The target was the putative mRNA interferase YoeB from the Bacteroidota/Chlorobiota group: MRLVRLDPDAVRDLAWWKGRHPQSVHKVVDLIDSIQHRPFDGPGNPEPLIGQLKGLWSRRIDDTHWLVYDVTADGIRVLACRYKLDEG

The starting binder was a 121-residue nanobody: DVQLQESGGGSVQAGGSLTLSCTASGLIFYDYVMGWYRQAPGKERELIATIAFGVVIEYKDSVQGRFIITRDNTGDNTKSTVTLQMNRLKPEDTAVYYCNTRNLFTGEETWGQGTRVTVSS

A model of the two together, with the target as the first chain:
């Protein structure tokens, strides 16, 4: 089991969920817990990211928001949990 | 307001085990990081282990593999107990151990009064 680090941006995103959609907080937390145990498989359609985010992974939170994370041998870093993929 | 109640300290021989417990009340489970810190005489207070929700965030390198932090949630998300199982204790683990809560969003902290752990050689 890898240790999880929440970046400051991810903490701010979680505060946004708490204020705007508190029911979604448990969904985000469940994704983070799943990532800690199975970083490349499980809920939220885990996918490796490409382009400027190459090397990172995503889990889908809802229709317009993703959780973005990095997996290394030493741990897991959650960079964001309100990220919008394919937004122009 | 968050209230903390610590227990489990004491004296043991080197190689022994102790379990520390801290019950926090007056908190919302998802809002707080909980953890354990320690301070030996003449040294700075240092982080031992922290946990957010049920997700383990950090261990001090020298305790990883020997200490295990766990956290439960009881009573409608308003009460939580964090436990530190300390195995294969060494004399250098001798310190006062403090329970801590930190609100993830505001940074507000609450500290326990501390519980003494003494490890004899």
């Amino acid at each position: 089991m890898r240790l999880v680090r929440l970046d400051p941006d991810a903490v701010r995103d979680l505060a946004w969920w708490k204020g705007r959609h508190p029911q979604s907080v448990h969904k985000v937390v469940d994704l983070i817990d799943s990532i800690q145990h199975r970083p490349f498989d499980g809920p939220g359609n885990p996918e490796p990211l490409i382009g400027q985010l190459k090397g990172l992974w995503s889990r889908r939170i809802d229709d317009t928001h993703w959780l973005v994370y990095d997996v290394t041998a030493d741990g897991i870093r959650v960079l964001a949990c309100r990220y919008k993929l394919d937004e122009g | 307001d968050v209230q903390l109640q610590e227990s489990g300290g004491g004296s043991v021989q080197a190689g022994g085990s102790l379990t520390l417990s801290c019950t926090a009340s007056g908190l919302i489970f998802y809002d707080y990081v909980m953890g354990w810190y320690r301070q030996a005489p003449g040294k700075e207070r240092e982080l031992i282990a922290t946990i957010a929700f049920g997700v383990v965030i950090e261990y001090k390198d020298s305790v990883q593999g020997r200490f295990i932090i766990t956290r439960d949630n009881t009573g409608d998300n308003t009460k939580s107990t964090v436990t530190l199982q300390m195995n294969r204790l060494k004399p250098e683990d001798t310190a006062v151990y403090y329970c801590n809560t930190r609100n993830l969003f505001t940074g507000e902290e609450t500290w326990g009064q501390g519980t003494r752990v003494t490890v004899s050689s």

The site combined a helical surface of the target, spanning Val11 to Lys18 and Val25 to Gln36, with its N-terminal segment, including strand residues Val4 and Leu6. The nanobody met it with all three CDR loops. Numbering runs sequentially along each chain, without an antibody scheme. Every structure and every gain or loss of binding was computed rather than measured. Each candidate was built on, and compared with, the best design so far, called the reference.

The first candidate, p.Tyr59Ser in CDR2, was predicted to loosen the binder's hold. Tyr59 had rested against target Leu3, and the serine version gave no reliable docking. A small polar side chain probably could not cover that leucine as the ring had.

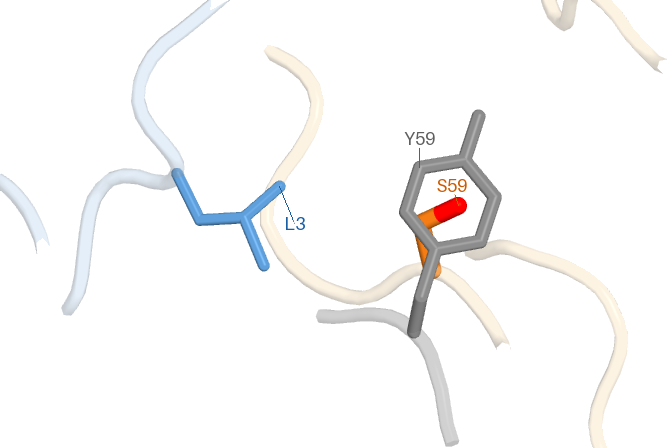
The p.Tyr59Ser mutation beside target Leu3, with the old side chain in gray, the new one in orange and the target in blue. Each close-up shows one of several predicted models, with close polar atoms joined by dashes; some don't hold up in repeat predictions, and the text doesn't count them.

The p.Ile57Val variant, also in CDR2, was expected to keep about the same affinity. Ile57 had packed against target Val4, whereas valine, one carbon shorter, only grazed Leu3 and Val4. The lighter contact apparently cost little, but the reference stayed unchanged.

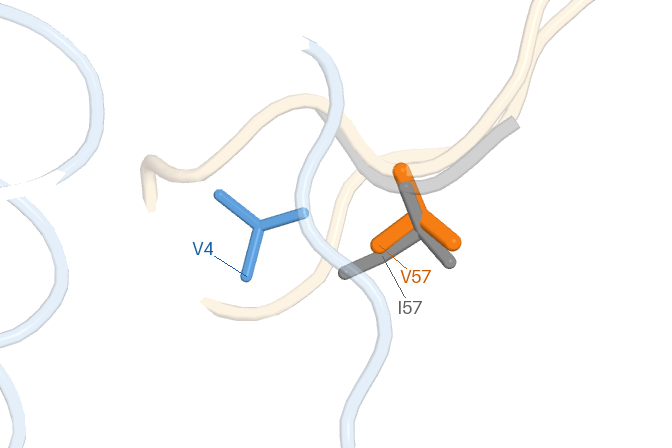
The p.Ile57Val mutation beside target Val4.

For p.Val55Pro, the computed verdict was unfavorable. Val55 of CDR2 had sat against target Val4, Ile32 and Asp33, where strand meets helix, and with proline the complex could not be placed with confidence. Proline restricts the backbone and removes its amide hydrogen, which may have distorted the loop.

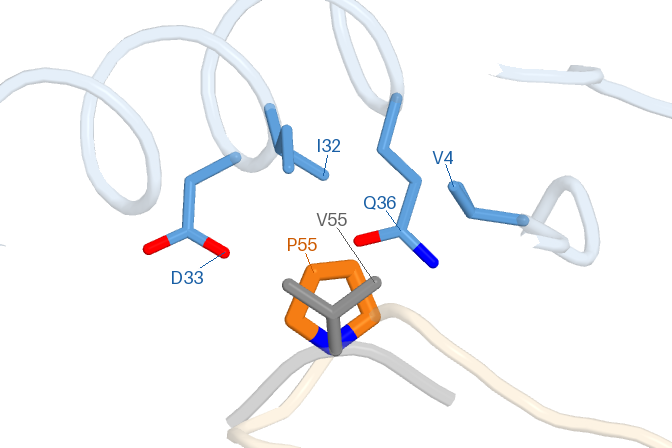
The p.Val55Pro mutation with target Val4, Ile32, Asp33 and Gln36.

With p.Phe53Val in CDR2, the modelled grip became much weaker. Phe53 had leaned on target Val29, and no dependable arrangement emerged for valine. Both residues are hydrophobic, so the likely problem was lost bulk and reach.

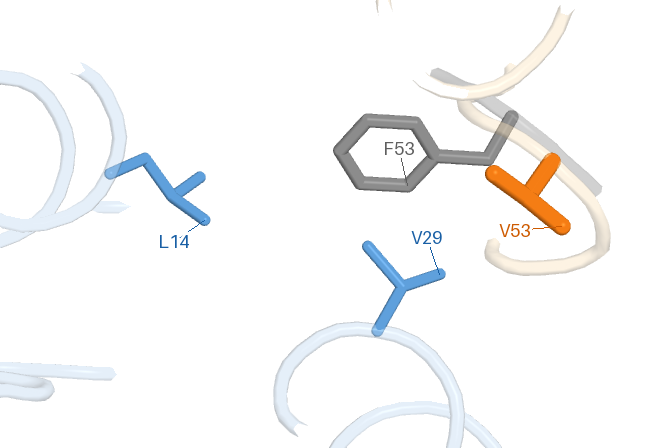
The p.Phe53Val mutation near target Leu14 and Val29.

In CDR3, p.Phe105Ala was predicted to lose a great deal of affinity. The phenyl ring had lain across Leu14, Ala15 and Lys18 on one target helix. The variant's position was uncertain, but a methyl group could hardly have covered the same surface.

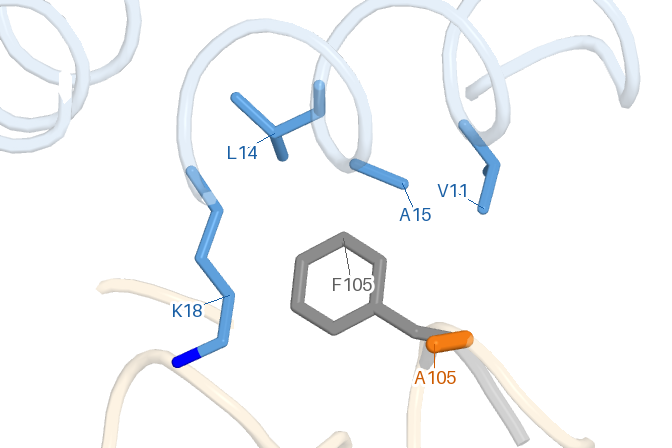
The p.Phe105Ala variant laid onto the earlier design's pose, with target Val11, Leu14, Ala15 and Lys18.

Back in CDR2, p.Phe53Trp received a strongly favorable prediction. Where phenylalanine had packed only on target Val29, tryptophan also reached Leu6, Leu14 and Ile32. The larger indole seemed to fill a hydrophobic hollow between the strand and both helices, consistent with the earlier cost of shrinking this residue. This candidate became the reference, and Trp53 was carried forward.

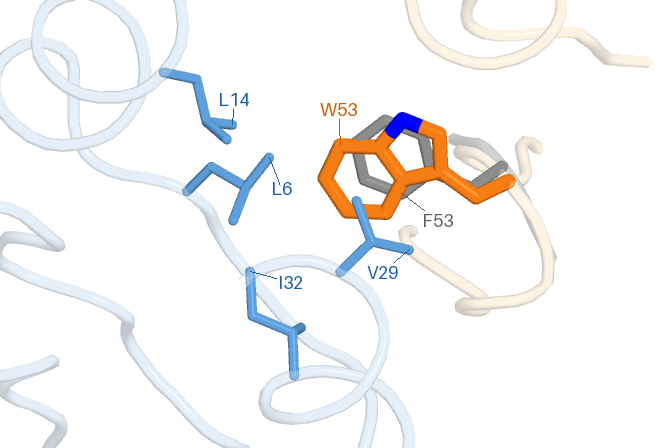
The p.Phe53Trp mutation among target Leu6, Leu14, Val29 and Ile32.

In CDR1, p.Tyr30Arg left the predicted hold far looser. Tyr30 had covered target Val25, His26 and Val29, and the arginine variant found no convincing orientation. A flexible, charged side chain was presumably a poor substitute for a ring on this largely nonpolar patch.

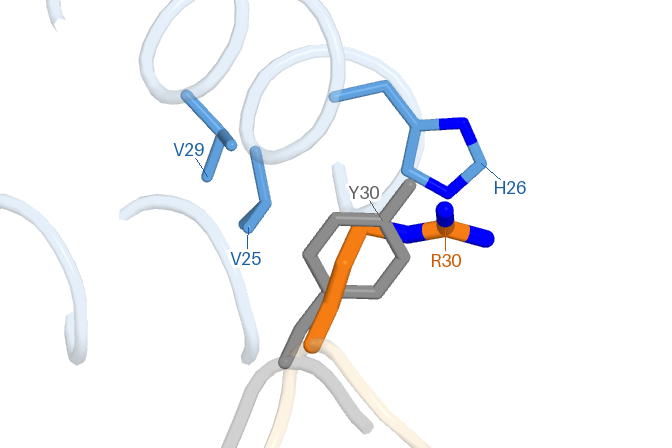
The p.Tyr30Arg mutation facing target Val25, His26 and Val29.

The p.Phe105Leu variant was expected to bind much more weakly. The ring's packing on target Leu14, Ala15 and Lys18 again gave way to an uncertain model. Together with the alanine result, this suggested that the helix called for a broad, flat face as well as hydrophobicity.

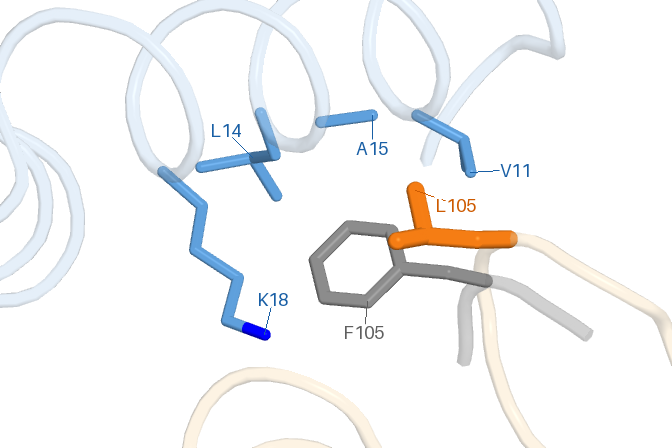
The p.Phe105Leu mutation with target Val11, Leu14, Ala15 and Lys18.

The computed verdict on p.Glu58Gly in CDR2 was unfavorable. Both glutamate and glycine merely brushed target Leu3, so the contacts did not explain the loss. Glycine may have made the backbone too flexible.

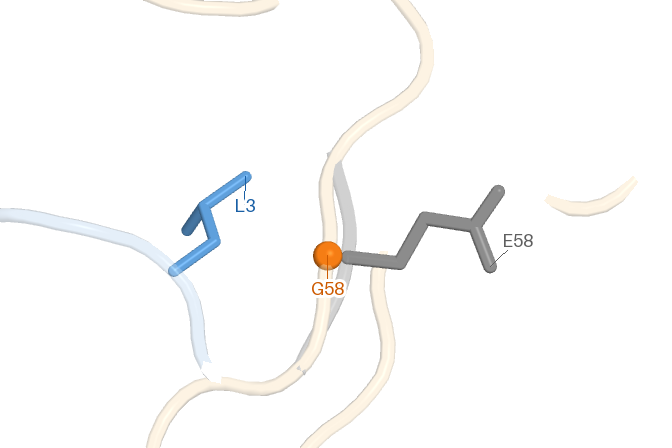
The p.Glu58Gly mutation near target Leu3.

The p.Tyr30Ser mutation greatly slackened the modelled hold. Tyrosine's packing on target Val25, His26 and Val29 dwindled to a glancing touch on Val25. Serine kept a hydroxyl and arginine had offered length, yet neither sufficed, which pointed to the aromatic ring as the useful feature.

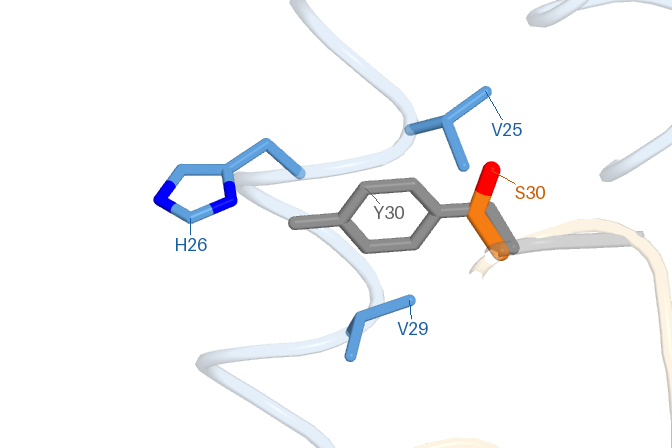
The p.Tyr30Ser mutation facing target Val25, His26 and Val29.

In CDR3, p.Leu104Val was predicted to give up much of the reference's affinity. Leu104 had packed against target Val11, and the valine complex could not be modelled reliably. Valine is shorter and branches nearer the backbone, so it may have fallen short of the helix.

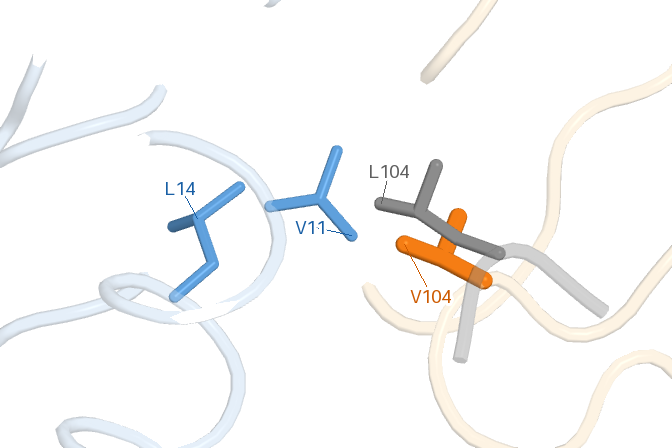
The p.Leu104Val mutation near target Val11 and Leu14.

For p.Val55Leu, the prediction was strongly unfavorable. Valine had fitted against target Val4, Ile32 and Asp33, but leucine yielded no trustworthy placement. The junction of strand and helix probably had little room for a longer, differently branched side chain.

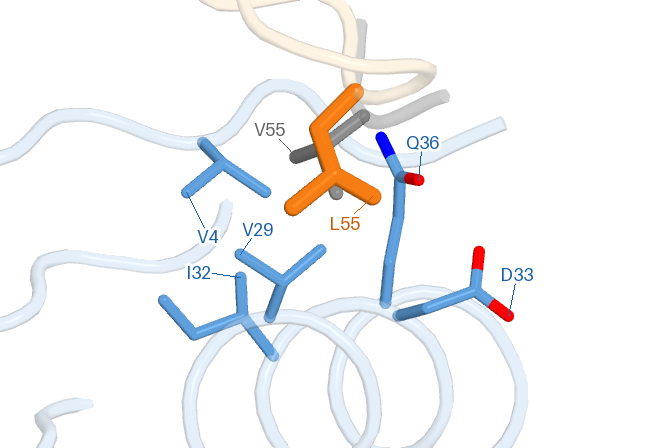
The p.Val55Leu mutation with target Val4, Val29, Ile32, Asp33 and Gln36.

In CDR1, p.Asp31Glu weakened the computed grip. Either acid packed against target Lys18 and formed a salt bridge with it, but the surroundings changed. Binder Phe29 gained contact with target His26, while binder Tyr30 lost His26 and Val29, and Trp53 lost Leu6. Accommodating the extra methylene seemed to preserve the charge pair at the expense of aromatic packing.

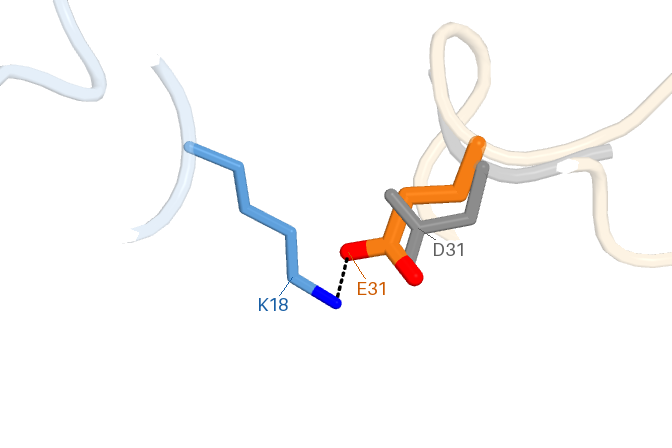
The p.Asp31Glu mutation beside target Lys18.

The p.Val55Thr variant was expected to suffer a large drop in affinity. Threonine kept target Asp33 and picked up Gln36, but left the hydrophobic Val4 and Ile32. Elsewhere, binder Val56 gained packing on target Val4 and Leu6, and Ile57 on Leu3. Against that, binder Tyr30 lost its packing on target Val25, Asp31 on Lys18, and Trp53 on Ile32. Since threonine is nearly valine's shape, its hydroxyl was the likely cause of the rearrangement.

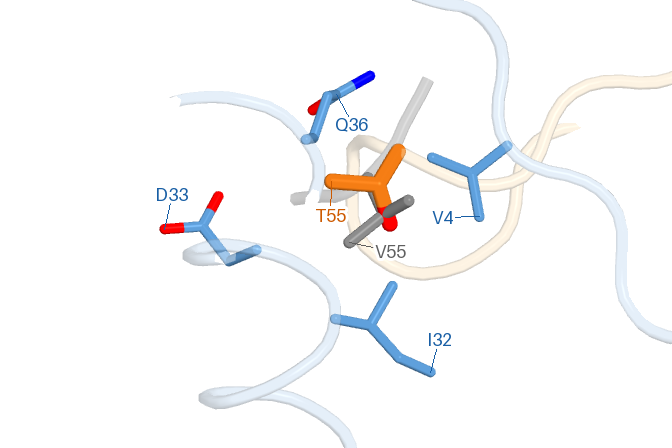
The p.Val55Thr mutation with target Val4, Ile32, Asp33 and Gln36.

Next door in CDR2, p.Val56Leu drew a favorable prediction. Valine had packed on target Met1 and Leu3, and leucine kept Met1 while trading Leu3 for Gln36. The backbone hydrogen bonds, to the main chain of target Val4 and to Gln36, both survived. Packing against that glutamine may have helped shelter its hydrogen bond. This candidate became the reference, carrying Trp53 and Leu56.

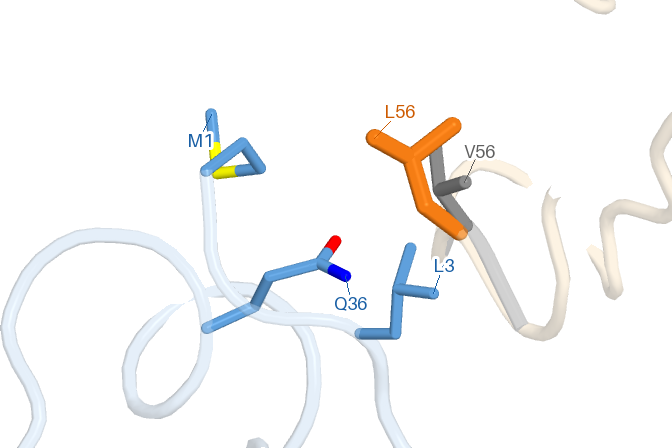
The p.Val56Leu mutation with target Met1, Leu3 and Gln36.

With p.Val55Ile, the predicted hold was looser. Isoleucine retained valine's contacts with target Val4, Ile32 and Asp33, yet binder Trp53 lost its packing on Ile32, Leu56 on Gln36, and Tyr59 on Leu3. One extra carbon apparently nudged the loop away, in keeping with the tight space suggested by leucine.

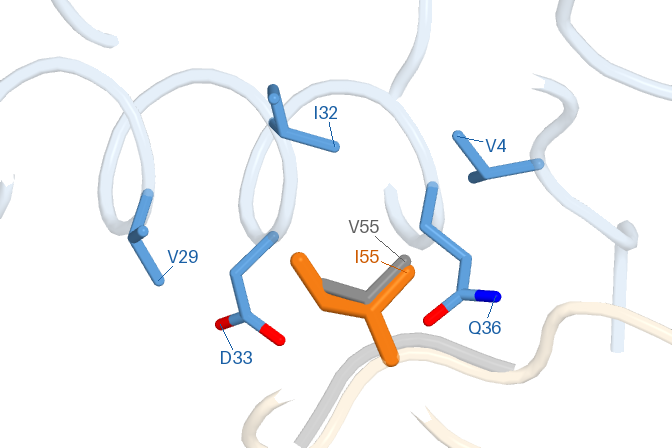
The p.Val55Ile mutation with target Val4, Val29, Ile32, Asp33 and Gln36.

The p.Ile57Leu variant was predicted to gain affinity. Leucine packed on target Val4 as isoleucine had, and binder Leu56 lost its contact with Met1, so the contacts offered no clear explanation. Given that valine had been neutral, moving the branch away from the backbone may have mattered more than size. The mutation was kept.

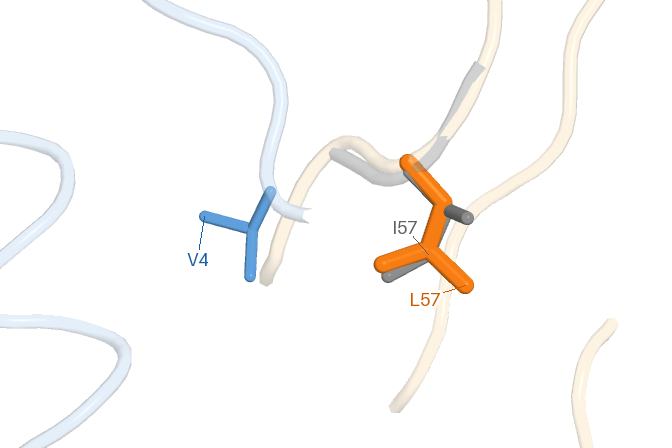
The p.Ile57Leu mutation beside target Val4.

That candidate was the best overall, combining p.Phe53Trp, p.Val56Leu and p.Ile57Leu, all in CDR2. Its interface was modelled with confidence, and its predicted binding was far better than that of the starting nanobody.

The final sequence was: DVQLQESGGGSVQAGGSLTLSCTASGLIFYDYVMGWYRQAPGKERELIATIAWGVLLEYKDSVQGRFIITRDNTGDNTKSTVTLQMNRLKPEDTAVYYCNTRNLFTGEETWGQGTRVTVSS

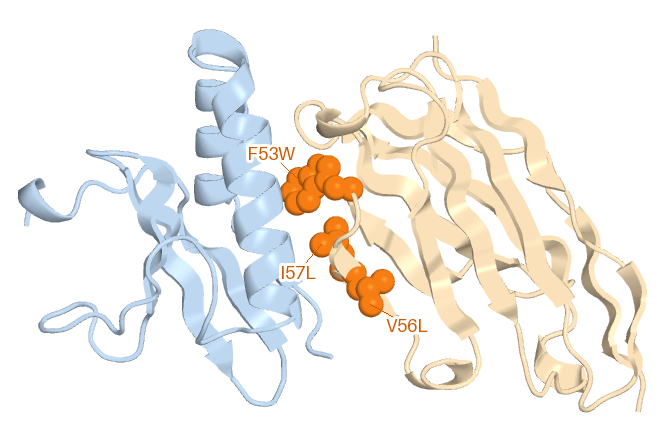
The whole final complex, with the target in pale blue, the binder in pale orange and the side chains that differ from the start as orange spheres.

Taken together, the predictions favored a closely fitted hydrophobic surface built around three aromatic binder residues. Trp53 lay among target Leu6, Leu14, Val29 and Ile32, Tyr30 covered Val25, His26 and Val29, and Phe105 ended up against Val11, Leu14 and Ala15. Beside it, binder Leu104 reached target Leu6 and Val11. Along the target's N-terminal segment, the models preferred valine at binder position 55, leucines at 56 and 57, and tyrosine at 59, with the backbone of residue 56 hydrogen-bonded to target Val4 and Gln36. At binder position 31, they favored aspartate over the longer glutamate for pairing with target Lys18.

The changes to avoid, by the same predictions, were swapping the interface rings for small, aliphatic or charged side chains, shortening Leu104, putting glycine at 58, and making Val55 larger, polar or rigid. Extra bulk was favored where the target seemed to have room for it, above all at binder position 53.